Researcher: The starting design is a 71-residue minibinder against a bacterial DUF3800 domain-containing protein.

Target: MGIVMFVDETTSGSRSDGWGLEIAEERLAVGELIRRRVFQEVAEYNARTPAVFQGLVQPEDTERVLNGYALRTPRRIDPETQTELALKAFAGNGFLVLVGDRQVTELDEEIDLVLGTEVTFLKLVPLVGG

Starting binder: SLEEAEAKVREVLDTMYYQFLKMGYDEKIVAEAIERAERYLVDKLRSGERVSFTTKETILTAYYYLEKLNQ

Backbone model:
């Protein structure tokens, strides 16, 4: 059992303060780790339903703002739907996952959490193309 | 060692080649971005300016060249 530290970064070098999630397992698949994170951030959002959701991926019917995603209408977020969005984003490289200094690329790839390693979610900013 | 540092850079860049293609970038642009990133990073290692690069540093270097070339 331990606390996994999540850090979010962008390709521009912006880095969030880390936050921790207690996870009992010593090993988890990447997909389950993402699910655990999303369920936690949704639960925290749903407790007070602030104007801005501060989470991994954009929920439906929101607008991107400096500190997250602004909901157009007050509502609770469905953690299963949000998890599906996050897993889809990972599969399409909407964000990369680094465990310590190692990139993990597949949802079924197992991560050894007993090493106390930091997990970085690196968001690749889409290029504004012509 | 220098060999290990260069090998790591190349391994990360190989992964990023396929990741950028999966994201929909043009293959010629991806190949050029990766080549430039490799040259930059390996030159820094061989000159002694750097002893090693992290996976994150290598990814960001590749993305920098990809972004520059894709415009």
């Amino acid at each position: 059992m331990g606390i996994v530290m999540f850090v979010d970064e962008t390709t521009s070098g912006s880095r969030s303060d880390g936050w921790g999630l207690e996870i009992a397992e010593e090993r988890l698949a990447v997909g389950e780790l993402i699910r655990r994170r999303v369920f936690q951030e949704v639960a925290e959002y749903n407790a007070r339903t602030p104007a801005v959701f501060q989470g991994l991926v954009q929920p439906e019917d929101t607008e991107r703002v400096l500190n997250g995603y602004a909901l157009r209408t007050p509502r609770r977020i469905d953690p299963e739907t949000q998890t599906e969005l996050a897993l889809k984003a990972f599969a399409g490289n909407g964000f990369l996952v680094l465990v310590g200094d190692r990139q993990v690329t597949e949802l079924d790839e197992e991560i050894d959490l007993v090493l106390g390693t930091e997990v970085t979610f690196l968001k690749l900013v889409p290029l504004v193309g012509g | 060692s220098l060999e290990e540092a260069e090998a790591k850079v190349r391994e990360v860049l190989d992964t990023m080649y396929y990741q950028f293609l999966k994201m929909g970038y043009d293959e010629k642009i991806v190949a050029e971005a990766i080549e430039r990133a490799e040259r930059y990073l390996v030159d820094k290692l061989r000159s002694g300016e750097r002893v090693s690069f992290t996976t994150k540093e290598t990814i960001l270097t590749a993305y920098y060249y990809l972004e520059k070339l894709n415009q």

How does it sit?

Modeller: All structures and binding outcomes here are computed predictions, not laboratory measurements. On binder helix 1, K8 forms a salt bridge with target D101, while M16, Q19, K22 and M23 meet the target's A91, N93, L96 and L124. On helix 3, T55 hydrogen-bonds to target D101 and K56 pairs with target E9. Further along, binder I59, L60, Y63 and E67 cover a mostly hydrophobic surface: target T11, L96, L122, L124, V125 and L127.

Researcher: What would you anticipate from K22F in the binder?

Modeller: Essentially no change in predicted binding. Lysine's hydrogen bond to the target's A91 backbone goes, and phenylalanine only grazes A91, G92 and N93. Binder Q19 gains a hydrogen bond to target Q103, which may compensate. The starting design remains the incumbent, the best so far.

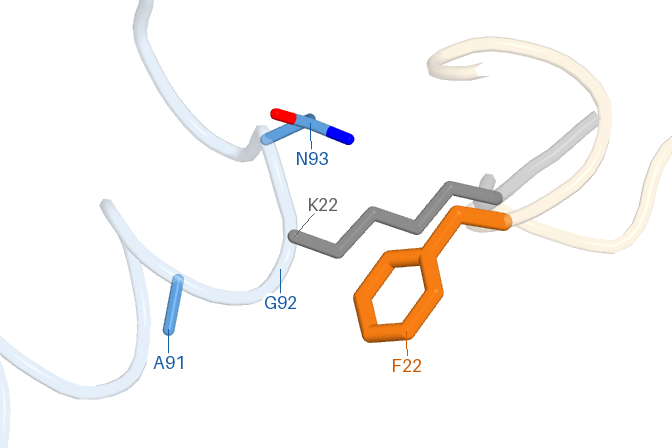
Binder K22F beside target A91, G92 and N93, with the old side chain gray, the new one orange and target residues blue. Dashes in these pictures mark polar contacts in a single prediction; a bond that most other predictions lack is treated as absent in the text.

Researcher: Is binding worse or better with M23L?

Modeller: Worse, as modelled. Methionine rests against target N93 and L124, whereas leucine here reaches only N93. The longer, unbranched side chain may fit better between these loops.

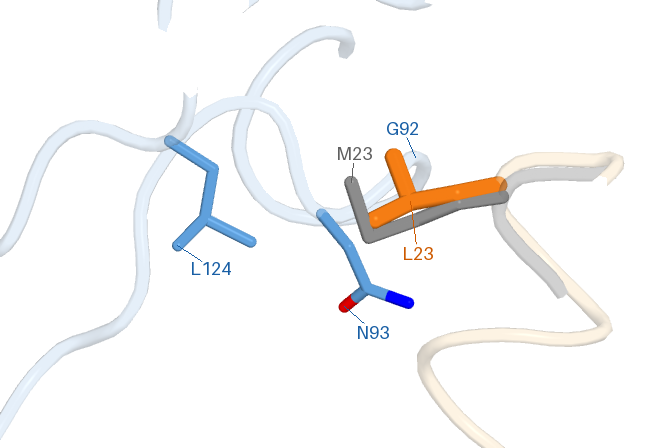
Binder M23L with target G92, N93 and L124.

Researcher: Is T55H with K56W an upgrade?

Modeller: No, a large predicted downgrade. The candidate replaces both the threonine bonded to target D101 and the lysine paired with target E9. Bulky rings may suit those acidic partners poorly, but the new pose is unreliable, and neither substitution can be blamed alone.

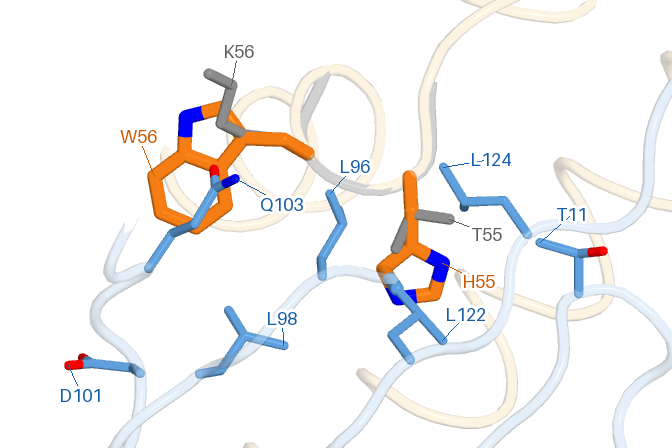
T55H and K56W, with the old binder laid onto the new pose, among target residues including L98, D101 and Q103.

Researcher: Is complex formation favoured or disfavoured by K56T with I59M?

Modeller: Strongly disfavoured, in the prediction. In the incumbent, K56 lies against target E9 and L98, and I59 against target L96. Threonine cannot supply lysine's salt bridge, and methionine changes the packing shape. Either could matter, but the new contacts are too uncertain to say.

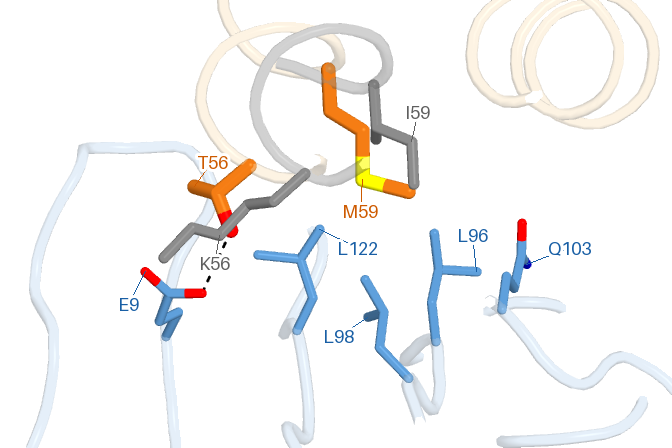
Binder K56T and I59M with target E9, L96, L98, Q103 and L122.

Researcher: Is the M16Q variant going to bind worse?

Modeller: No, it is expected to bind about equally. Packing against target L96 gives way to a hydrogen bond with target Q103, plausibly an even trade. The incumbent keeps methionine.

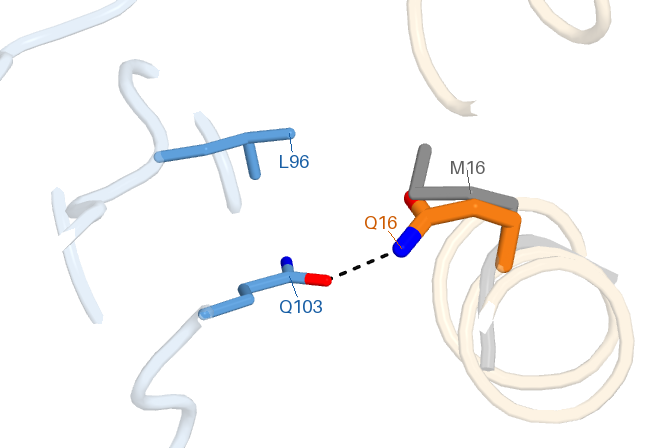
Binder M16Q with target L96 and Q103.

Researcher: What outcome would you expect from Y63R?

Modeller: A steep decline in predicted binding. Tyrosine nestles against target T11, L124 and V125 and hydrogen-bonds to the V125 backbone. Arginine keeps that bond and the T11 contact, but trades packing with L124 and V125 for L127. A charged, flexible chain seems a poor replacement for a ring on this largely nonpolar patch.

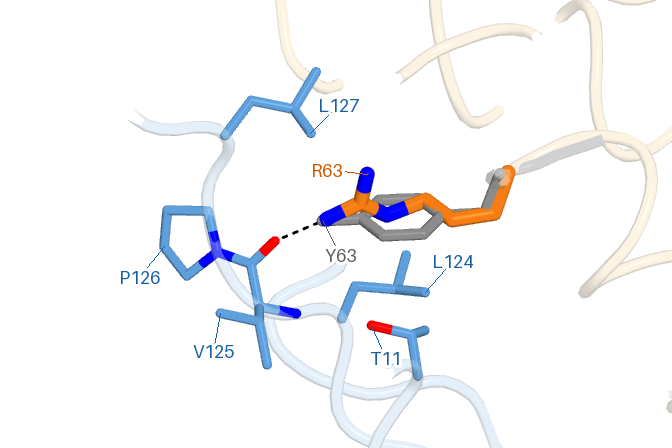
Binder Y63R with target T11 and L124 through L127.

Researcher: Is binding to the target worse or better with I59N?

Modeller: Far worse, by prediction. Isoleucine gives target L96 a hydrophobic partner, while the asparagine candidate has no dependable placement. Burying a polar amide against leucine would probably cost hydrogen bonds to water and return little.

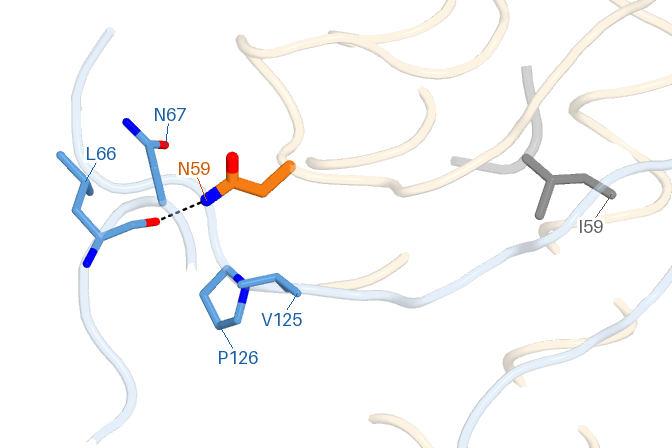
I59N, with the old binder overlaid on the new pose, alongside target L66, N67, V125 and P126.

Researcher: Would K8A with M23L be an upgrade?

Modeller: No, a large computed downgrade. Alanine loses the salt bridge to target D101. Leucine this time touches both target N93 and L124, as methionine does, so a missing L124 contact cannot be the general explanation for the M23L candidates.

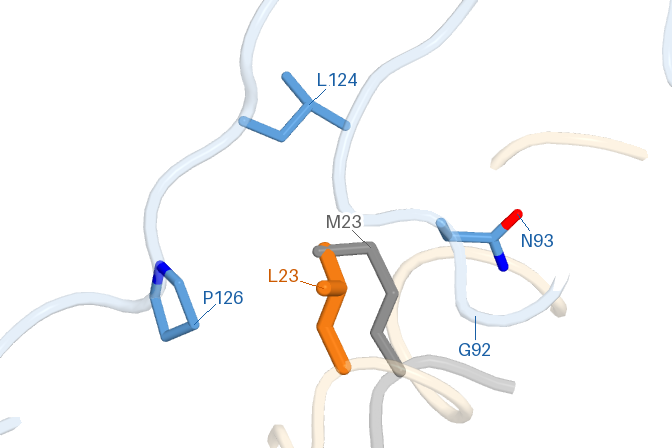
Binder M23L in the paired candidate, with target G92, N93, L124 and P126.

Researcher: Does K8A alone favour or disfavour the complex?

Modeller: Neither; predicted formation is about the same, so the incumbent stays. The salt bridge to target D101 disappears with nothing in its place. It seems dispensable alone, though its loss may matter alongside M23L. The contacts don't explain that difference.

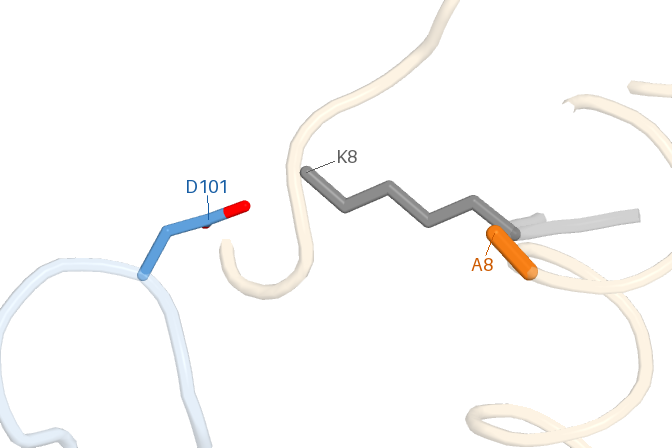
Binder K8A with target D101.

Researcher: Will a candidate with K56E and L60A bind worse?

Modeller: Yes, far worse in the prediction, and with no trustworthy pose. Glutamate would put a negative charge where lysine pairs with target E9, and alanine would shrink the side chain covering target T11 and L122. Repulsion and lost packing are both plausible, but cannot be separated here.

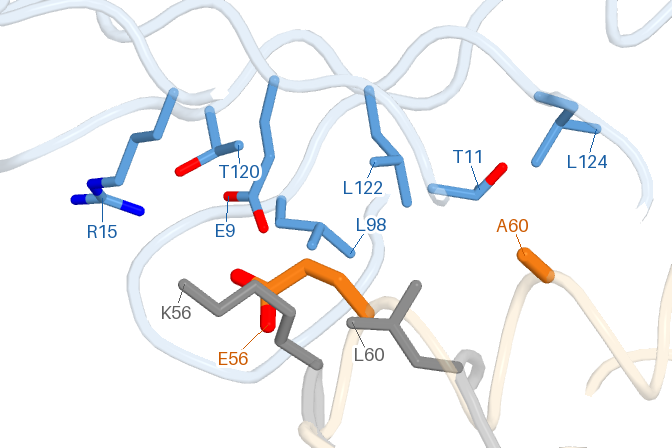
Binder K56E and L60A with target residues including E9, T11, R15 and L122.

Researcher: What would you anticipate for N70Y?

Modeller: Essentially unchanged binding, as computed. Asparagine has no lasting contact, whereas tyrosine reaches target V128. Binder Y63 and L66 also gain packing against target L127, and binder Y25 hydrogen-bonds to its backbone. These additions bring no evident benefit, and the substitution is not kept.

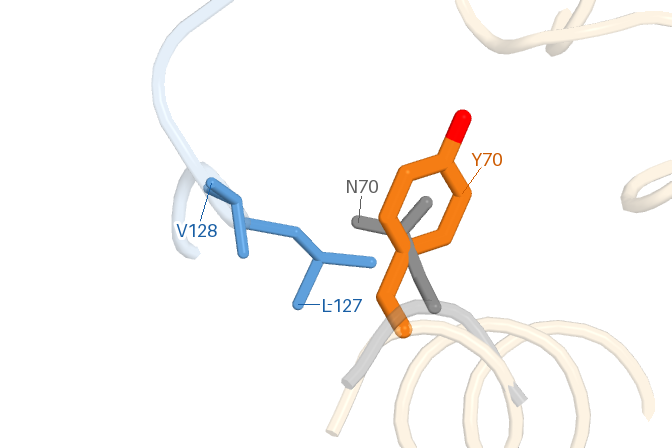
Binder N70Y with target L127 and V128.

Researcher: Is binding worse or better with K8T?

Modeller: Neither; it is predicted to hold about level, leaving the incumbent in place. Like alanine, threonine gives up the salt bridge to target D101 and finds no steady partner. Such pairs can contribute little when water solvates the separate charges well, which may apply here.

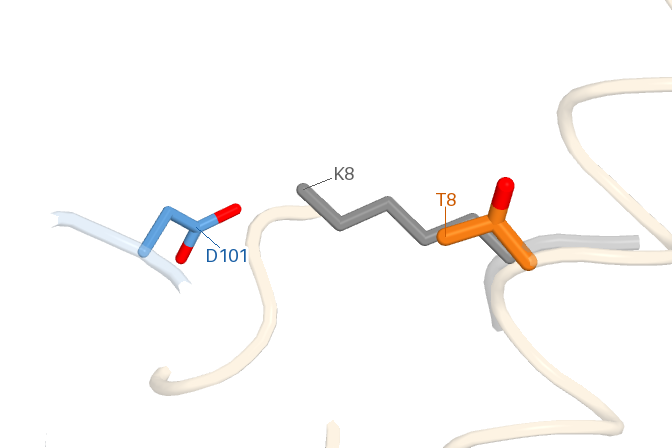
Binder K8T with target D101.

Researcher: Is T54K with K56M an upgrade?

Modeller: No, a severe downgrade as modelled. Binder T54, in a loop, only brushes target D101, while K56 pairs with target E9. The replacements cannot be placed reliably. Losing the charge at 56 would fit all the candidates altered there, though each carries a second substitution.

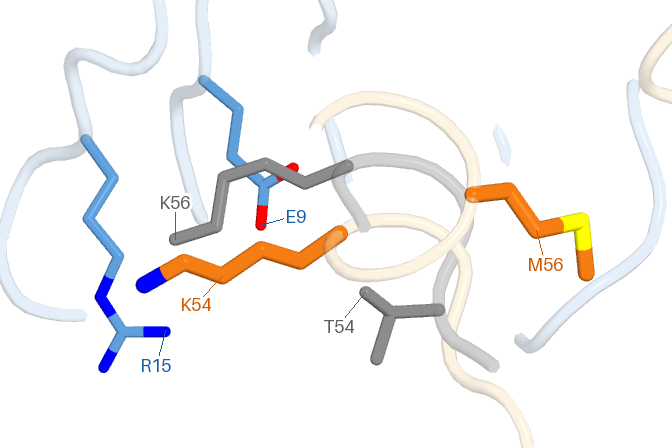
T54K and K56M, with the old binder superposed on the new pose, beside target E9 and R15.

Researcher: Is the complex favoured or disfavoured by I59V with L66D?

Modeller: Heavily disfavoured, according to the prediction, and its geometry is uncertain. Valine shortens the side chain that meets target L96. Binder L66 has no steady target contact, but aspartate there could destabilise helix 3. Either substitution might be responsible.

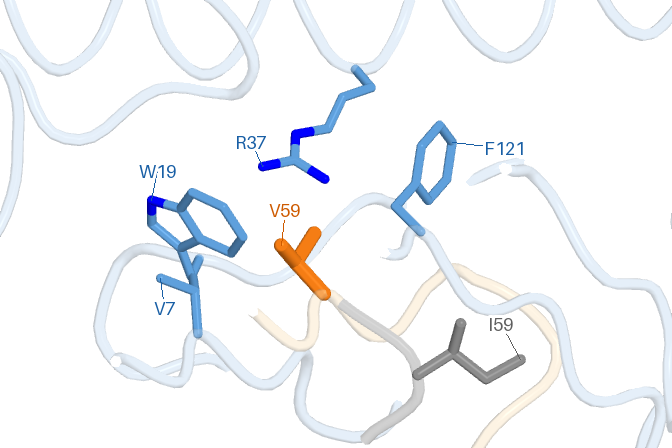
I59V, with the old binder laid onto the new pose, alongside target V7, W19, R37 and F121.

Researcher: Is the Y63S variant going to bind worse?

Modeller: Yes, it is predicted to. Serine only skims target T11 and L124 and loses the bond to the V125 backbone, although binder Q19 gains one to target Q103. This again suggests the ring matters. The contacts don't explain why serine costs less than arginine.

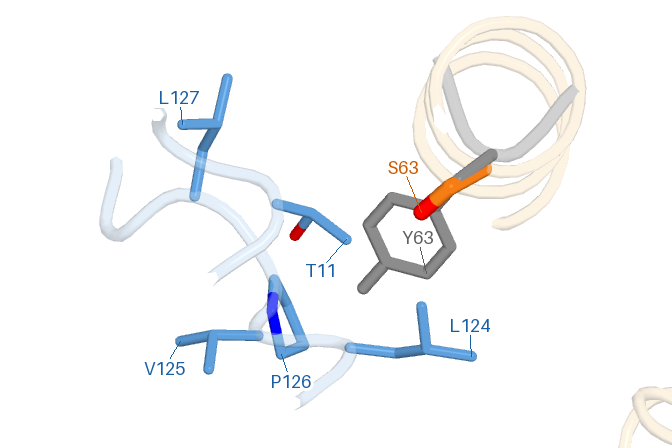
Binder Y63S with target T11 and L124 through L127.

Researcher: What would you expect from E67Q with K68E?

Modeller: An improvement in predicted binding, making this candidate the incumbent. Glutamine rests against target L127 just as glutamate does, and position 68 has no stable target contact before or after. A neutral amide may be more comfortable beside leucine, but the contacts don't account for the gain, and neither substitution earns sole credit.

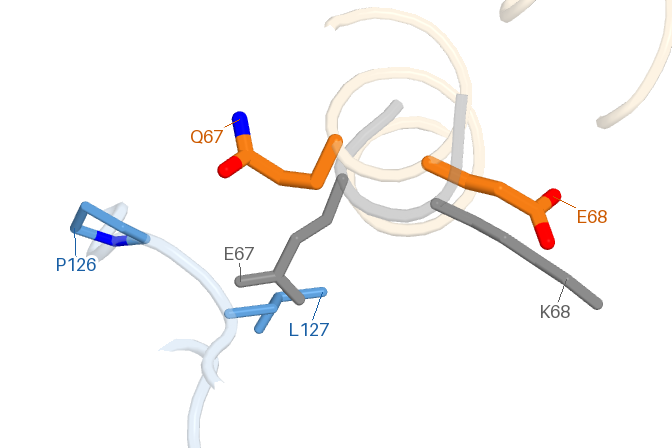
Binder E67Q and K68E with target P126 and L127.

Researcher: On that incumbent, is binding worse or better with Y63W?

Modeller: Better, as modelled, and it is carried forward. Tryptophan preserves the packing against target T11, L124 and V125 and the bond to the V125 backbone. It drops the target L127 contact that tyrosine makes in this background, but adds a hydrogen bond to T11. The broader ring, with its own hydrogen-bond donor, probably suits this mix of nonpolar surface and polar groups.

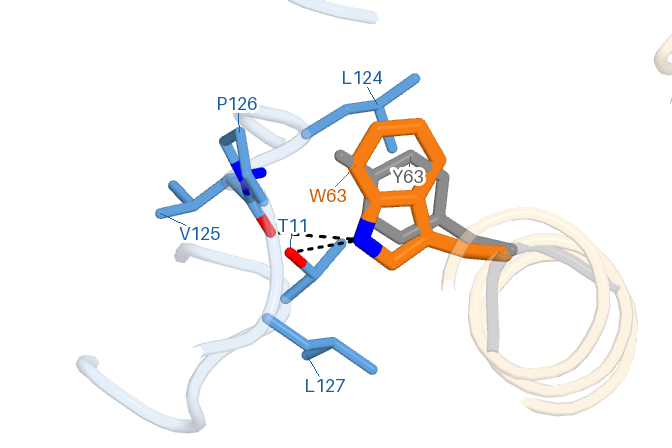
Binder Y63W with target T11 and L124 through L127.

Researcher: Is W63M an upgrade?

Modeller: No, a large predicted downgrade. Methionine still meets target T11 and L124, but loses the V125 packing and the hydrogen bonds to T11 and V125. Hydrophobicity alone appears insufficient here, and tryptophan stays.

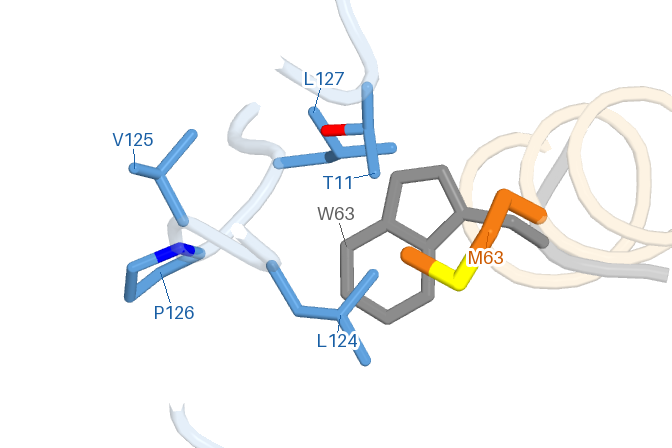
Binder W63M with target T11 and L124 through L127.

Researcher: Is complex formation favoured or disfavoured by L60I?

Modeller: Favoured, in the prediction, so this candidate becomes the incumbent. Leucine by now packs only against target T11, and isoleucine does the same. Branching nearer the backbone may give a snugger fit, though the contacts reveal no cause.

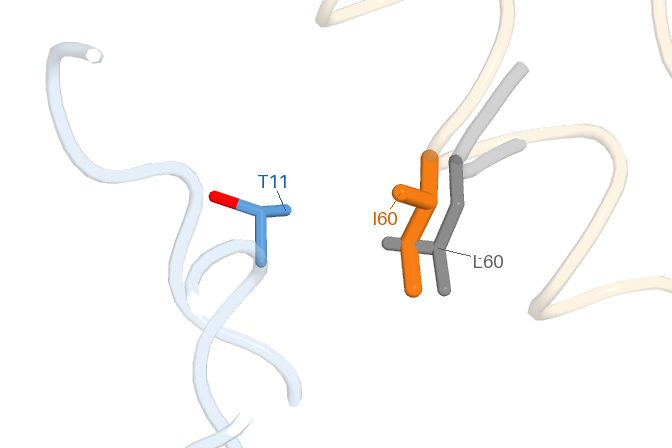
Binder L60I with target T11.

Researcher: Which design is best overall?

Modeller: The one carrying L60I, Y63W, E67Q and K68E. It is predicted to bind far better than the start, with a confidently modelled interface.

Final binder: SLEEAEAKVREVLDTMYYQFLKMGYDEKIVAEAIERAERYLVDKLRSGERVSFTTKETIITAWYYLQELNQ

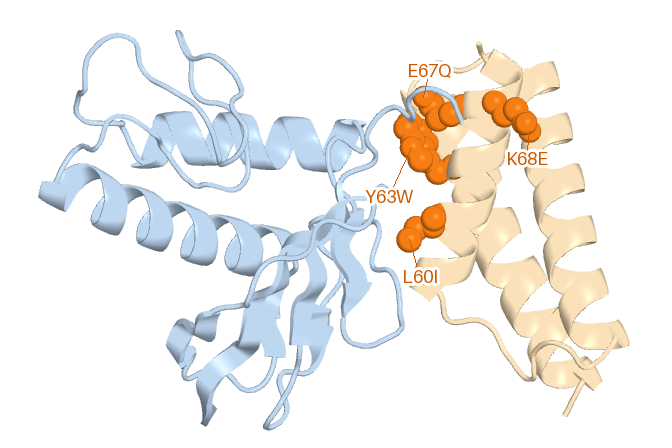
The whole final complex, with the target pale blue, the binder pale orange and side chains that differ from the start as orange spheres.

Researcher: What does this target want from a binder?

Modeller: The predictions favour a well-fitted hydrophobic face on binder helix 3. Position 63 does best with an aromatic ring that can donate a hydrogen bond, tryptophan ahead of tyrosine, against target T11, L124 and V125. Isoleucine is preferred at 59, facing target L96, and at 60, facing target T11. Binder Y64 and Q67 cover target L127, with Q67 supported only jointly with E68. Keeping binder T55 and K56 opposite target D101 and E9 also looks favourable, though that evidence comes from paired substitutions.

On helix 1, the predictions favour methionine at 23, against target N93 and L124. Binder positions 8, 16 and 22 tolerate the single substitutions tried, as does 70 on helix 3, so gaining or losing a contact need not shift predicted binding. The things to avoid are polar asparagine at 59, non-aromatic side chains at 63, leucine at 23, especially with K8A, and probably any loss of the positive charge at 56.